# Side-chain swaps in a nanobody against a cupin domain

The target is a cupin domain-containing protein from Streptosporangiaceae, or possibly one domain of it.

Target sequence: EVVTFRHPGGGSARLLVGTDAPAILELWDWRLGPGEHHDGDAHPAGTREMLTVLEGQLTLSVYGRSHVVGPGEAVVFSADRPHRYANEHDEPLRFVMVVTEPPAPPDVLAENPHMTDE

Starting nanobody, numbered sequentially along the chain: QVQLQESGGGLVQAGGSLRLSCAASGRTFSSYSMGWFRQAPGKEREFVTAIVRGSGLTNYADSVKGRFTISRDNAKNTAYLQMNSLKPEDTAVYYCAGGGSSRLQTVEDAEYWGQGTQVTVSS

In silico complex, binder last:
């Protein structure tokens, strides 16, 4: 029942397992061929992504900088901002990624709408 | 509450093209995976395609792969289905669907449905 998803710019990802809302926890298996990339939009506040590279070299762009992650190496980053995964090398890239999205925080400030109205 | 409304259905000859739109209202559109399902007369509603929330990853039923393309425009809160090389067996009511999970593959995965738009492909 594992579904393979694709991106128009190339590459594929498999959602291996995930939880239901409200707290999202997903495990993904990504594959990018040489020259392929994926631009990720900012996810909801507090979203974190943790990945480890199994094969090839990943160029991760986030925080305005690029980081090269090689086989056996791992990174964690805040994915609530624009980010990009790219294979800028000649060999296939494969990485496994966990996405965590916390439940929306309690609306303590929103519970005082008159203080924040207008 | 999310409301979905399809448009763009109609009658088209085999080999032709048609573009469906699904306008969404309510909650933040970008937080939802969007998809298209279809139901031909006498058959169960079946998966056609979905586009994953956030990432924009897509998948397609084998019967439409290479001919249909899903896309979304978050600024317009609208999802689209471009249908090319249409065949008589594509005749169905097409339903837009939405769900909060990255997995939107079955009828049971969908949280929100549109009312459907008829697509008829004549030979």
């Amino acid at each position: 029942e594992v579904v393979t998803f694709r991106h128009p710019g190339g590459g594929s990802a498999r959602l291996l397992v995930g939880t239901d809302a409200p707290a999202i926890l997903e495990l993904w298996d990504w594959r990018l061929g040489p020259g392929e990339h994926h631009d990720g939009d900012a996810h909801p506040a507090g979203t974190r992504e943790m990945l480890t590279v199994l094969e090839g070299q990943l160029t991760l762009s986030v925080y305005g900088r690029s980081h090269v992650v090689g086989p056996g190496e791992a990174v964690v980053f805040s994915a609530d901002r624009p980010h990009r995964y790219a294979n800028e090398h000649d060999e296939p890239l494969r990485f496994v990624m966990v996405v965590t999205e916390p439940p929306a925080p309690p609306d303590v400030l929103a519970e005082n709408p008159h203080m924040t109205d207008e | 509450q999310v409301q979905l409304q399809e448009s763009g259905g109609g009658l088209v000859q085999a080999g032709g093209s048609l573009r469906l739109s699904c306008a969404a209202s309510g909650r933040t559109f970008s937080s939802y995976s969007m998809g298209w399902f279809r139901q031909a007369p006498g058959k169960e509603r079946e998966f056609v395609t979905a586009i994953v929330r956030g990432s924009g990853l897509t998948n397609y039923a084998d019967s439409v792969k290479g001919r249909f393309t899903i896309s979304r425009d978050n600024a317009k809160n609208t999802a689209y289905l471009q249908m090319n090389s249409l065949k008589p067996e594509d005749t169905a009511v097409y339903y837009c669907a939405g769900g909060g999970s990255s997995r939107l593959q079955t009828v049971e995965d969908a949280e929100y449905w549109g009312q459907g738009t008829q697509v008829t492909v004549s030979s």

All complexes here are computer models, and all binding outcomes are predicted from them rather than measured.

## Q105F

Predicted affinity for the Q105F mutant falls far below that of the reference, the best design so far, which here is the starting nanobody.

Q105, in the binder's CDR3, rests against target V3. Phenylalanine reaches F5 as well, and binder N59 gains a hydrogen bond to the backbone of target T4. However, binder S55 and T58 lose hydrogen bonds to target H38 and R6, suggesting that the ring is accommodated at CDR2's expense.

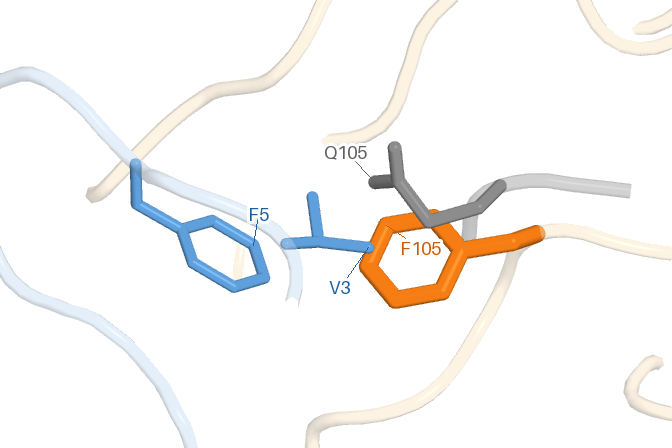
Q105F beside target V3 and F5, with the old side chain gray, the new one orange and target residues blue. These views use one predicted model apiece and draw its polar contacts as dashes; the description keeps to bonds found in a majority of the models.

## N59L and Q105I

With N59L and Q105I introduced, predicted affinity drops steeply.

In CDR2, L59 lies against target V3 and F5 just as asparagine does, while I105 keeps the V3 contact. Hydrophobic side chains might seem natural partners for this patch, but they reach nothing new, and the contacts do not explain the loss.

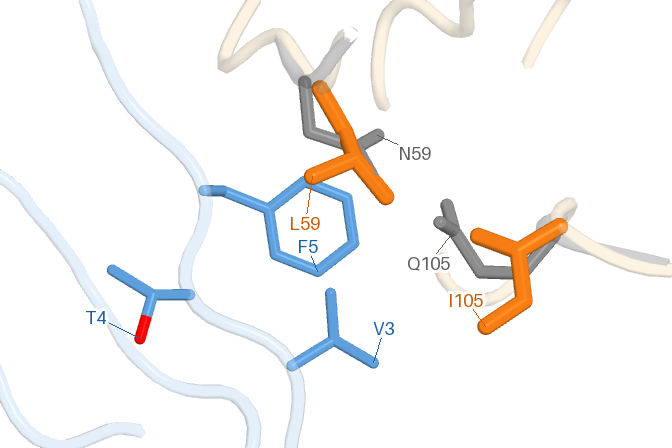
N59L and Q105I near target V3, T4 and F5, with the old binder laid onto the new pose.

## L57E and T58Q

Compared with the reference, L57E with T58Q is predicted to reduce affinity greatly.

The binder's L57 nestles among target F5, R6, H7, A13, W28 and W30, while T58 hydrogen-bonds to the R6 backbone. The mutant cannot be placed reliably on the target. Putting a carboxylate among so many rings is plausibly costly, although the two swaps cannot be separated.

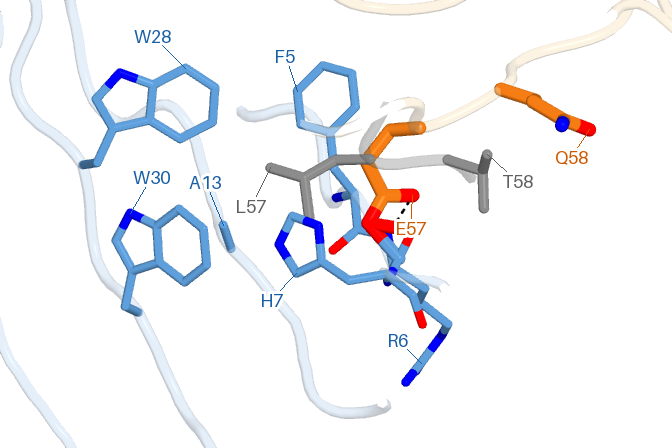
L57E and T58Q with target F5, R6, H7, A13, W28 and W30.

## L57F and T58Y

The L57F and T58Y mutant is expected to bind more weakly than the reference.

F57 retains most of leucine's partners, trading target W28 for H38. Y58 keeps the main-chain bond to target R6 and lies along R6, H7 and P8, but lacks threonine's additional bond to that backbone. The extra aromatic surface may not repay the altered fit and lost bond.

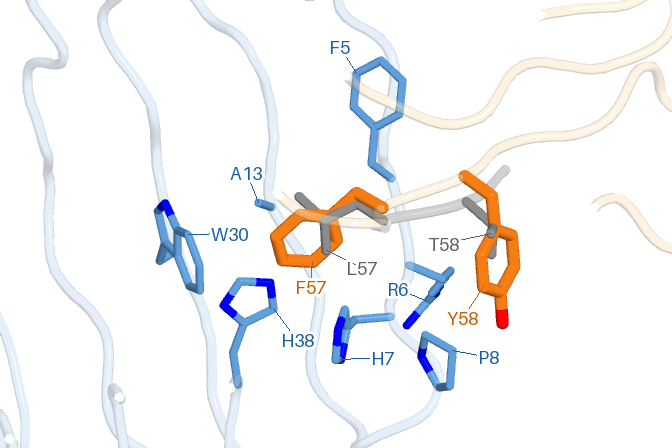
L57F and T58Y with target F5, R6, H7, P8, A13, W30 and H38.

## Q105K and V107E

Q105K with V107E brings a predicted loss of affinity.

K105 gives up glutamine's contact with target V3, and CDR3 position 107 has no lasting target contact as either valine or glutamate. Binder L57 also loses touch with target R6, and T58 loses a hydrogen bond to it. The new charges find no partners on the target, and CDR2 appears to loosen.

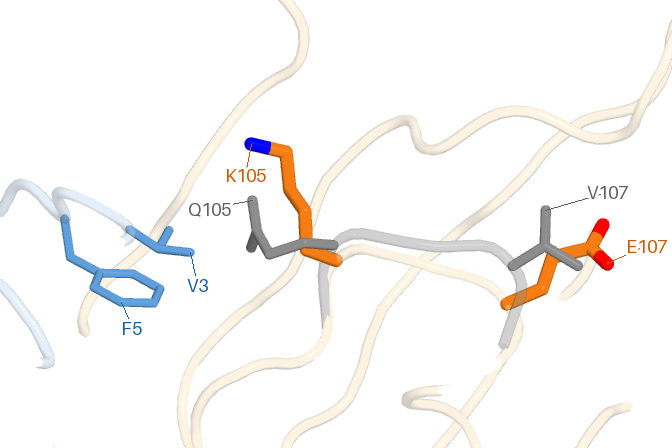
Q105K and V107E with target V3 and F5.

## R103K and Q105M

Against this target, R103K with Q105M is predicted to be strongly unfavorable.

In CDR3, K103 only grazes target L15, as arginine does, and M105 takes over the contact with V3. These nearly unchanged contacts offer no explanation for the drop.

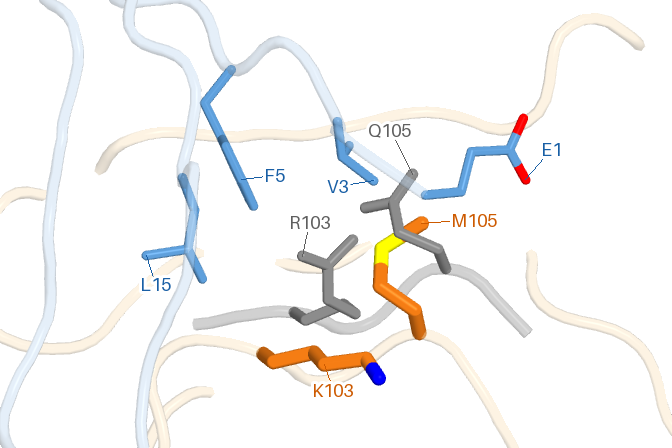
R103K and Q105M with target E1, V3, F5 and L15.

## S33N and R53K

Predicted affinity for the S33N and R53K mutant goes up, and it becomes the reference, with both swaps carried forward.

Position 33, in CDR1, makes no stable target contact before or after. In CDR2, R53 forms salt bridges with target E26 and E101, whereas K53 pairs with E101 alone. Meanwhile, binder G54 gains a main-chain hydrogen bond with target D41, and N59 bonds to the T4 backbone. The loop may seat better while keeping a positive charge at this acidic patch, but neither swap can be credited individually.

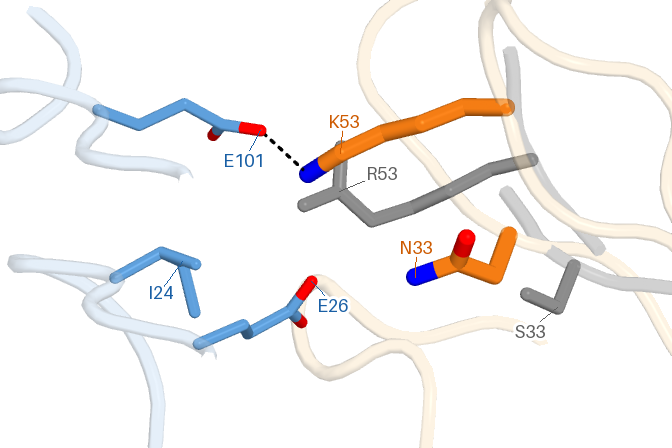
R53K and S33N with target I24, E26 and E101.

## L57N and T58Y

With L57N and T58Y added to the new reference, modeled affinity falls sharply.

Here L57 touches target F5, R6, W28, W30 and H38, but asparagine retains only F5. Y58 behaves as it does alongside F57, while binder N59 loses its V3 contact and T4 bond. A small polar side chain probably leaves the aromatic pocket poorly filled, though T58Y may share the cost.

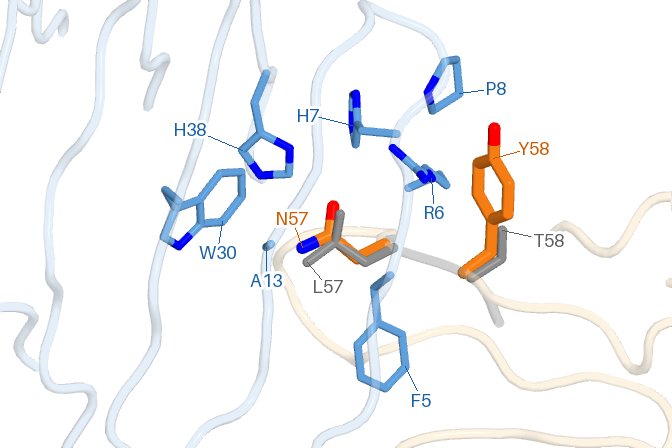
L57N and T58Y with target F5, R6, H7, P8, A13, W30 and H38.

## V52W

Relative to the reference, V52W is predicted to weaken binding severely.

The binder's V52, in CDR2, sits against target F5. With tryptophan there, no dependable binding arrangement emerges. Both residues are hydrophobic, so the likelier problem is space in a spot that valine already fits.

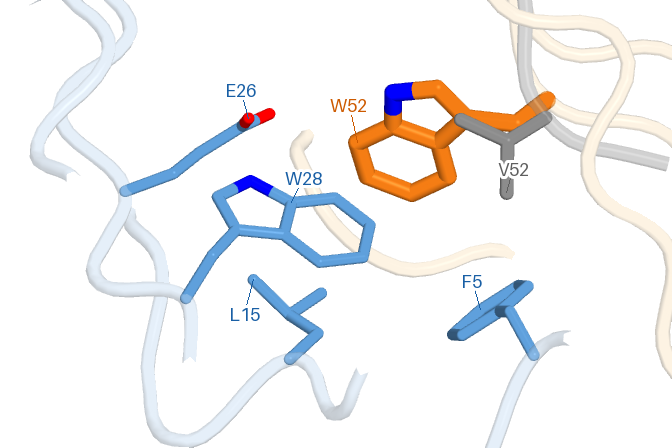
V52W with target F5, L15, E26 and W28.

## G56D

The G56D mutant is expected to bind more strongly than the reference and replaces it, keeping S33N and R53K.

G56, in CDR2, only brushes target R6 and H7, whereas aspartate rests against P8. Binder L57 gains target A13, and framework residue N74 forms a hydrogen bond to target D41. In exchange, L57 leaves W28, S55 loses its bond to H38, and T58 loses its additional bond to R6. Since D56 makes no salt bridge, the benefit may come from P8 packing and a resettled loop more than from charge.

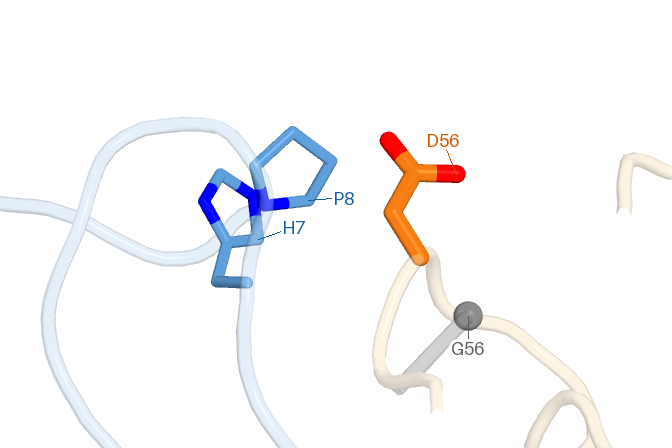
G56D beside target H7 and P8.

## Q105L

For Q105L, the prediction is a large loss of affinity.

Leucine touches target V3 just as glutamine does, so the contacts leave the drop unexplained. This single swap does show that a hydrophobic neighbor is not sufficient reason to make a polar residue hydrophobic.

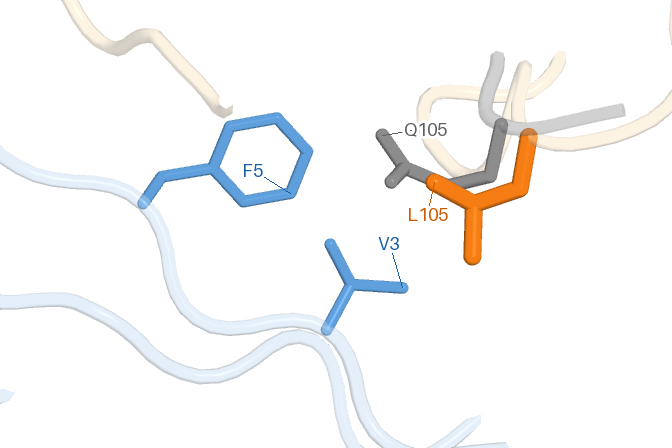
Q105L beside target V3 and F5.

## L57K

The predicted effect of L57K on binding is highly unfavorable.

The reference's L57 is surrounded by target F5, H7, A13, W30 and H38, and the lysine mutant finds no convincing position on the target. Together with the mutants carrying glutamate and asparagine here, this suggests that the pocket accepts polar groups poorly, whatever their charge.

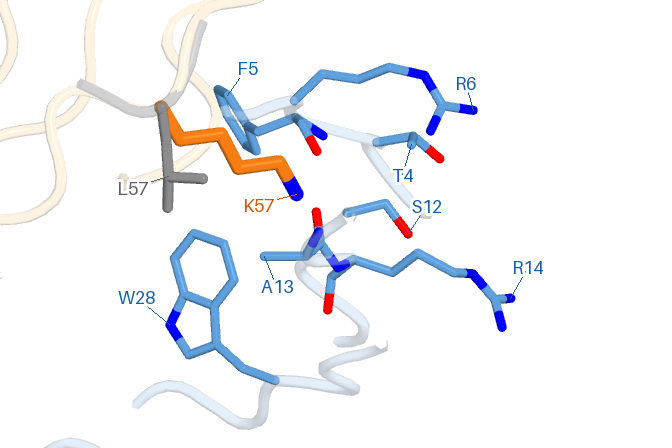
L57K laid onto the earlier design's pose, near target F5, R6, A13 and W28.

## Q105E

Predicted affinity for the Q105E mutant goes down.

Glutamate keeps the contact with target V3, but binder N59 loses its bond to the T4 backbone. The swap preserves glutamine's shape while adding a charge and removing a hydrogen-bond donor. The penalty is milder than for leucine, hinting that shape or polarity matters here.

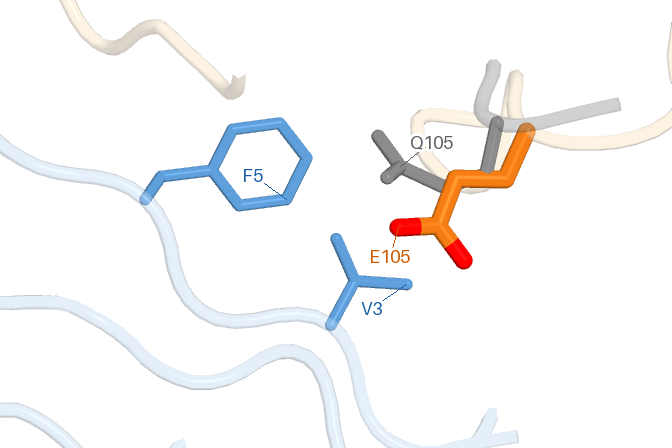
Q105E beside target V3 and F5.

## G54R and R103H

With G54R and R103H introduced, computed affinity declines steeply.

R54 keeps the main-chain bond to target D41 and adds packing on H43 and P44 and a salt bridge with E101. H103 touches target V3 but loses the hydrogen bond that R103 makes to the E1 backbone in this reference. That lost bond or the loss of glycine's flexibility could be responsible. Either way, a new salt bridge does not guarantee a better design.

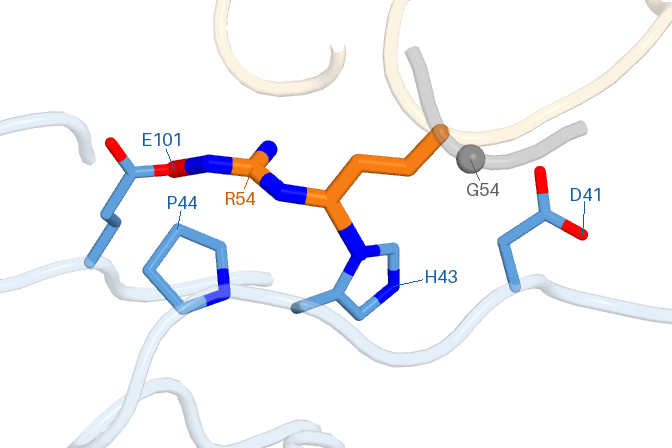
G54R with target D41, H43, P44 and E101.

## V52I and L57I

Compared with the reference, V52I with L57I is predicted to lower affinity greatly.

Binder V52 and L57 both lean on target F5, and the double mutant yields no trustworthy complex. The swaps only add a carbon at 52 and move a branch at 57, which suggests that at least one of these sites demands a precise shape.

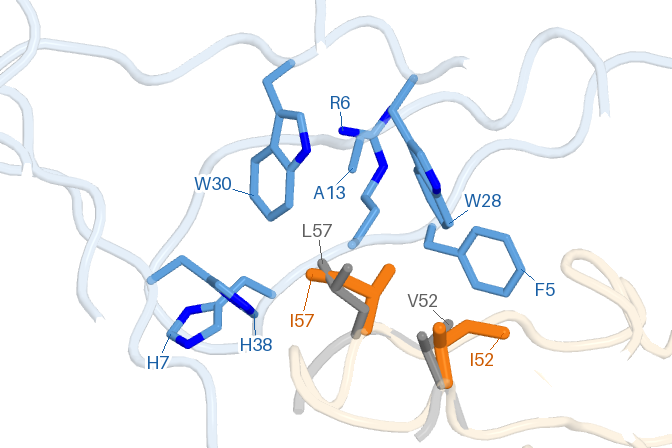
L57I and V52I laid onto the earlier design's pose, near target F5, H7, W28 and W30.

## R103L

The R103L mutant is expected to bind far more weakly than the reference.

Leucine's side chain cannot reproduce arginine's hydrogen bond to the backbone of target E1, and the mutant's placement becomes uncertain. Arginine's reach and polar tip may both matter, since the mutants with lysine or histidine here also fare badly, albeit alongside other swaps.

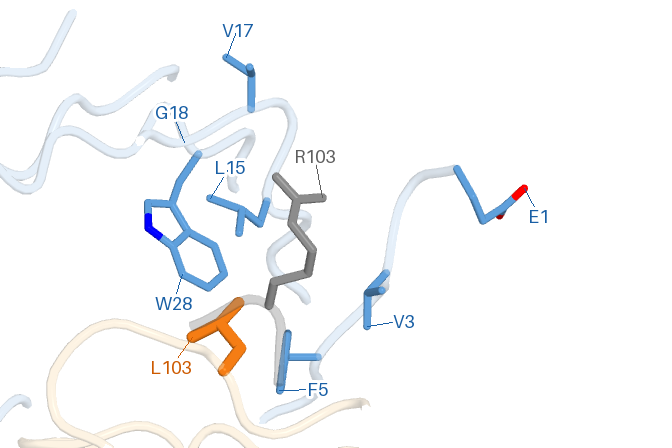
R103L with target E1, V3, F5 and L15.

## D56M and S102T

D56M with S102T gives a large predicted loss of affinity.

M56 contacts target D41 in place of P8, and binder N74 loses its bond to D41. In CDR3, T102 keeps one of serine's hydrogen bonds to target E26 and the W28 contact, and adds L15, but the backbone bond to E26 disappears. Binder S55 regains its H38 bond, while L57 trades H7 and H38 for W28. Either swap could be upsetting the fit.

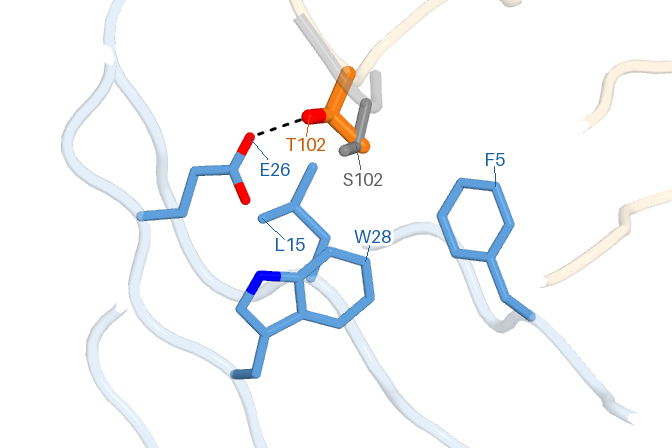
S102T with target F5, L15, E26 and W28.

## The resulting design

The best design overall carries S33N, R53K and G56D. Its predicted binding is far better than that of the starting nanobody, and its interface is modeled with confidence.

Final sequence: QVQLQESGGGLVQAGGSLRLSCAASGRTFSSYNMGWFRQAPGKEREFVTAIVKGSDLTNYADSVKGRFTISRDNAKNTAYLQMNSLKPEDTAVYYCAGGGSSRLQTVEDAEYWGQGTQVTVSS

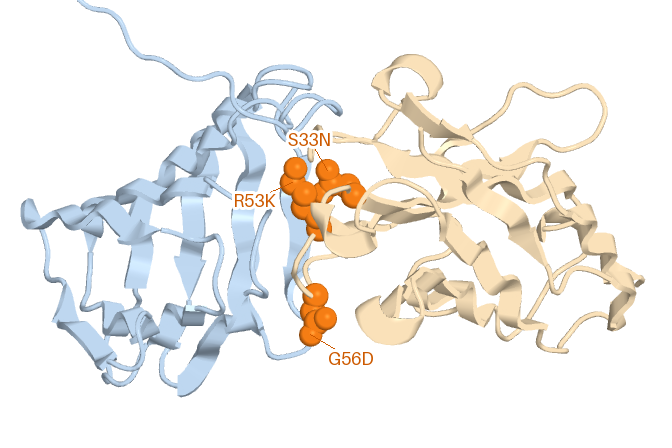
The whole final complex, with the target pale blue, the binder pale orange and side chains that differ from the start as orange spheres.

## What this target wants from a binder

The predictions favor an interface carried mainly by CDR2. Binder V52 and L57 supply compact hydrophobic side chains against target F5, with leucine also fitting among H7, A13, W30 and H38. Around them, positively charged K53, introduced together with N33, pairs with target E101, and D56 rests on P8. Binder G54, T58 and N59 hydrogen-bond to the target backbone at D41, R6 and T4. Framework N74 also bonds to target D41, and S31 in CDR1 touches P44.

In CDR3, the models favor the original polar residues: small S102 against target E26 and W28, long R103 reaching the E1 backbone, and neutral Q105 on V3.

They disfavor bulk at binder position 52, charged or polar groups at 57, and any of the tested replacements for R103 or Q105. Added hydrophobic surface repeatedly fails to raise predicted affinity, whereas both gains come with polar swaps that preserve V52 and L57 and are accompanied by new hydrogen bonds to target D41.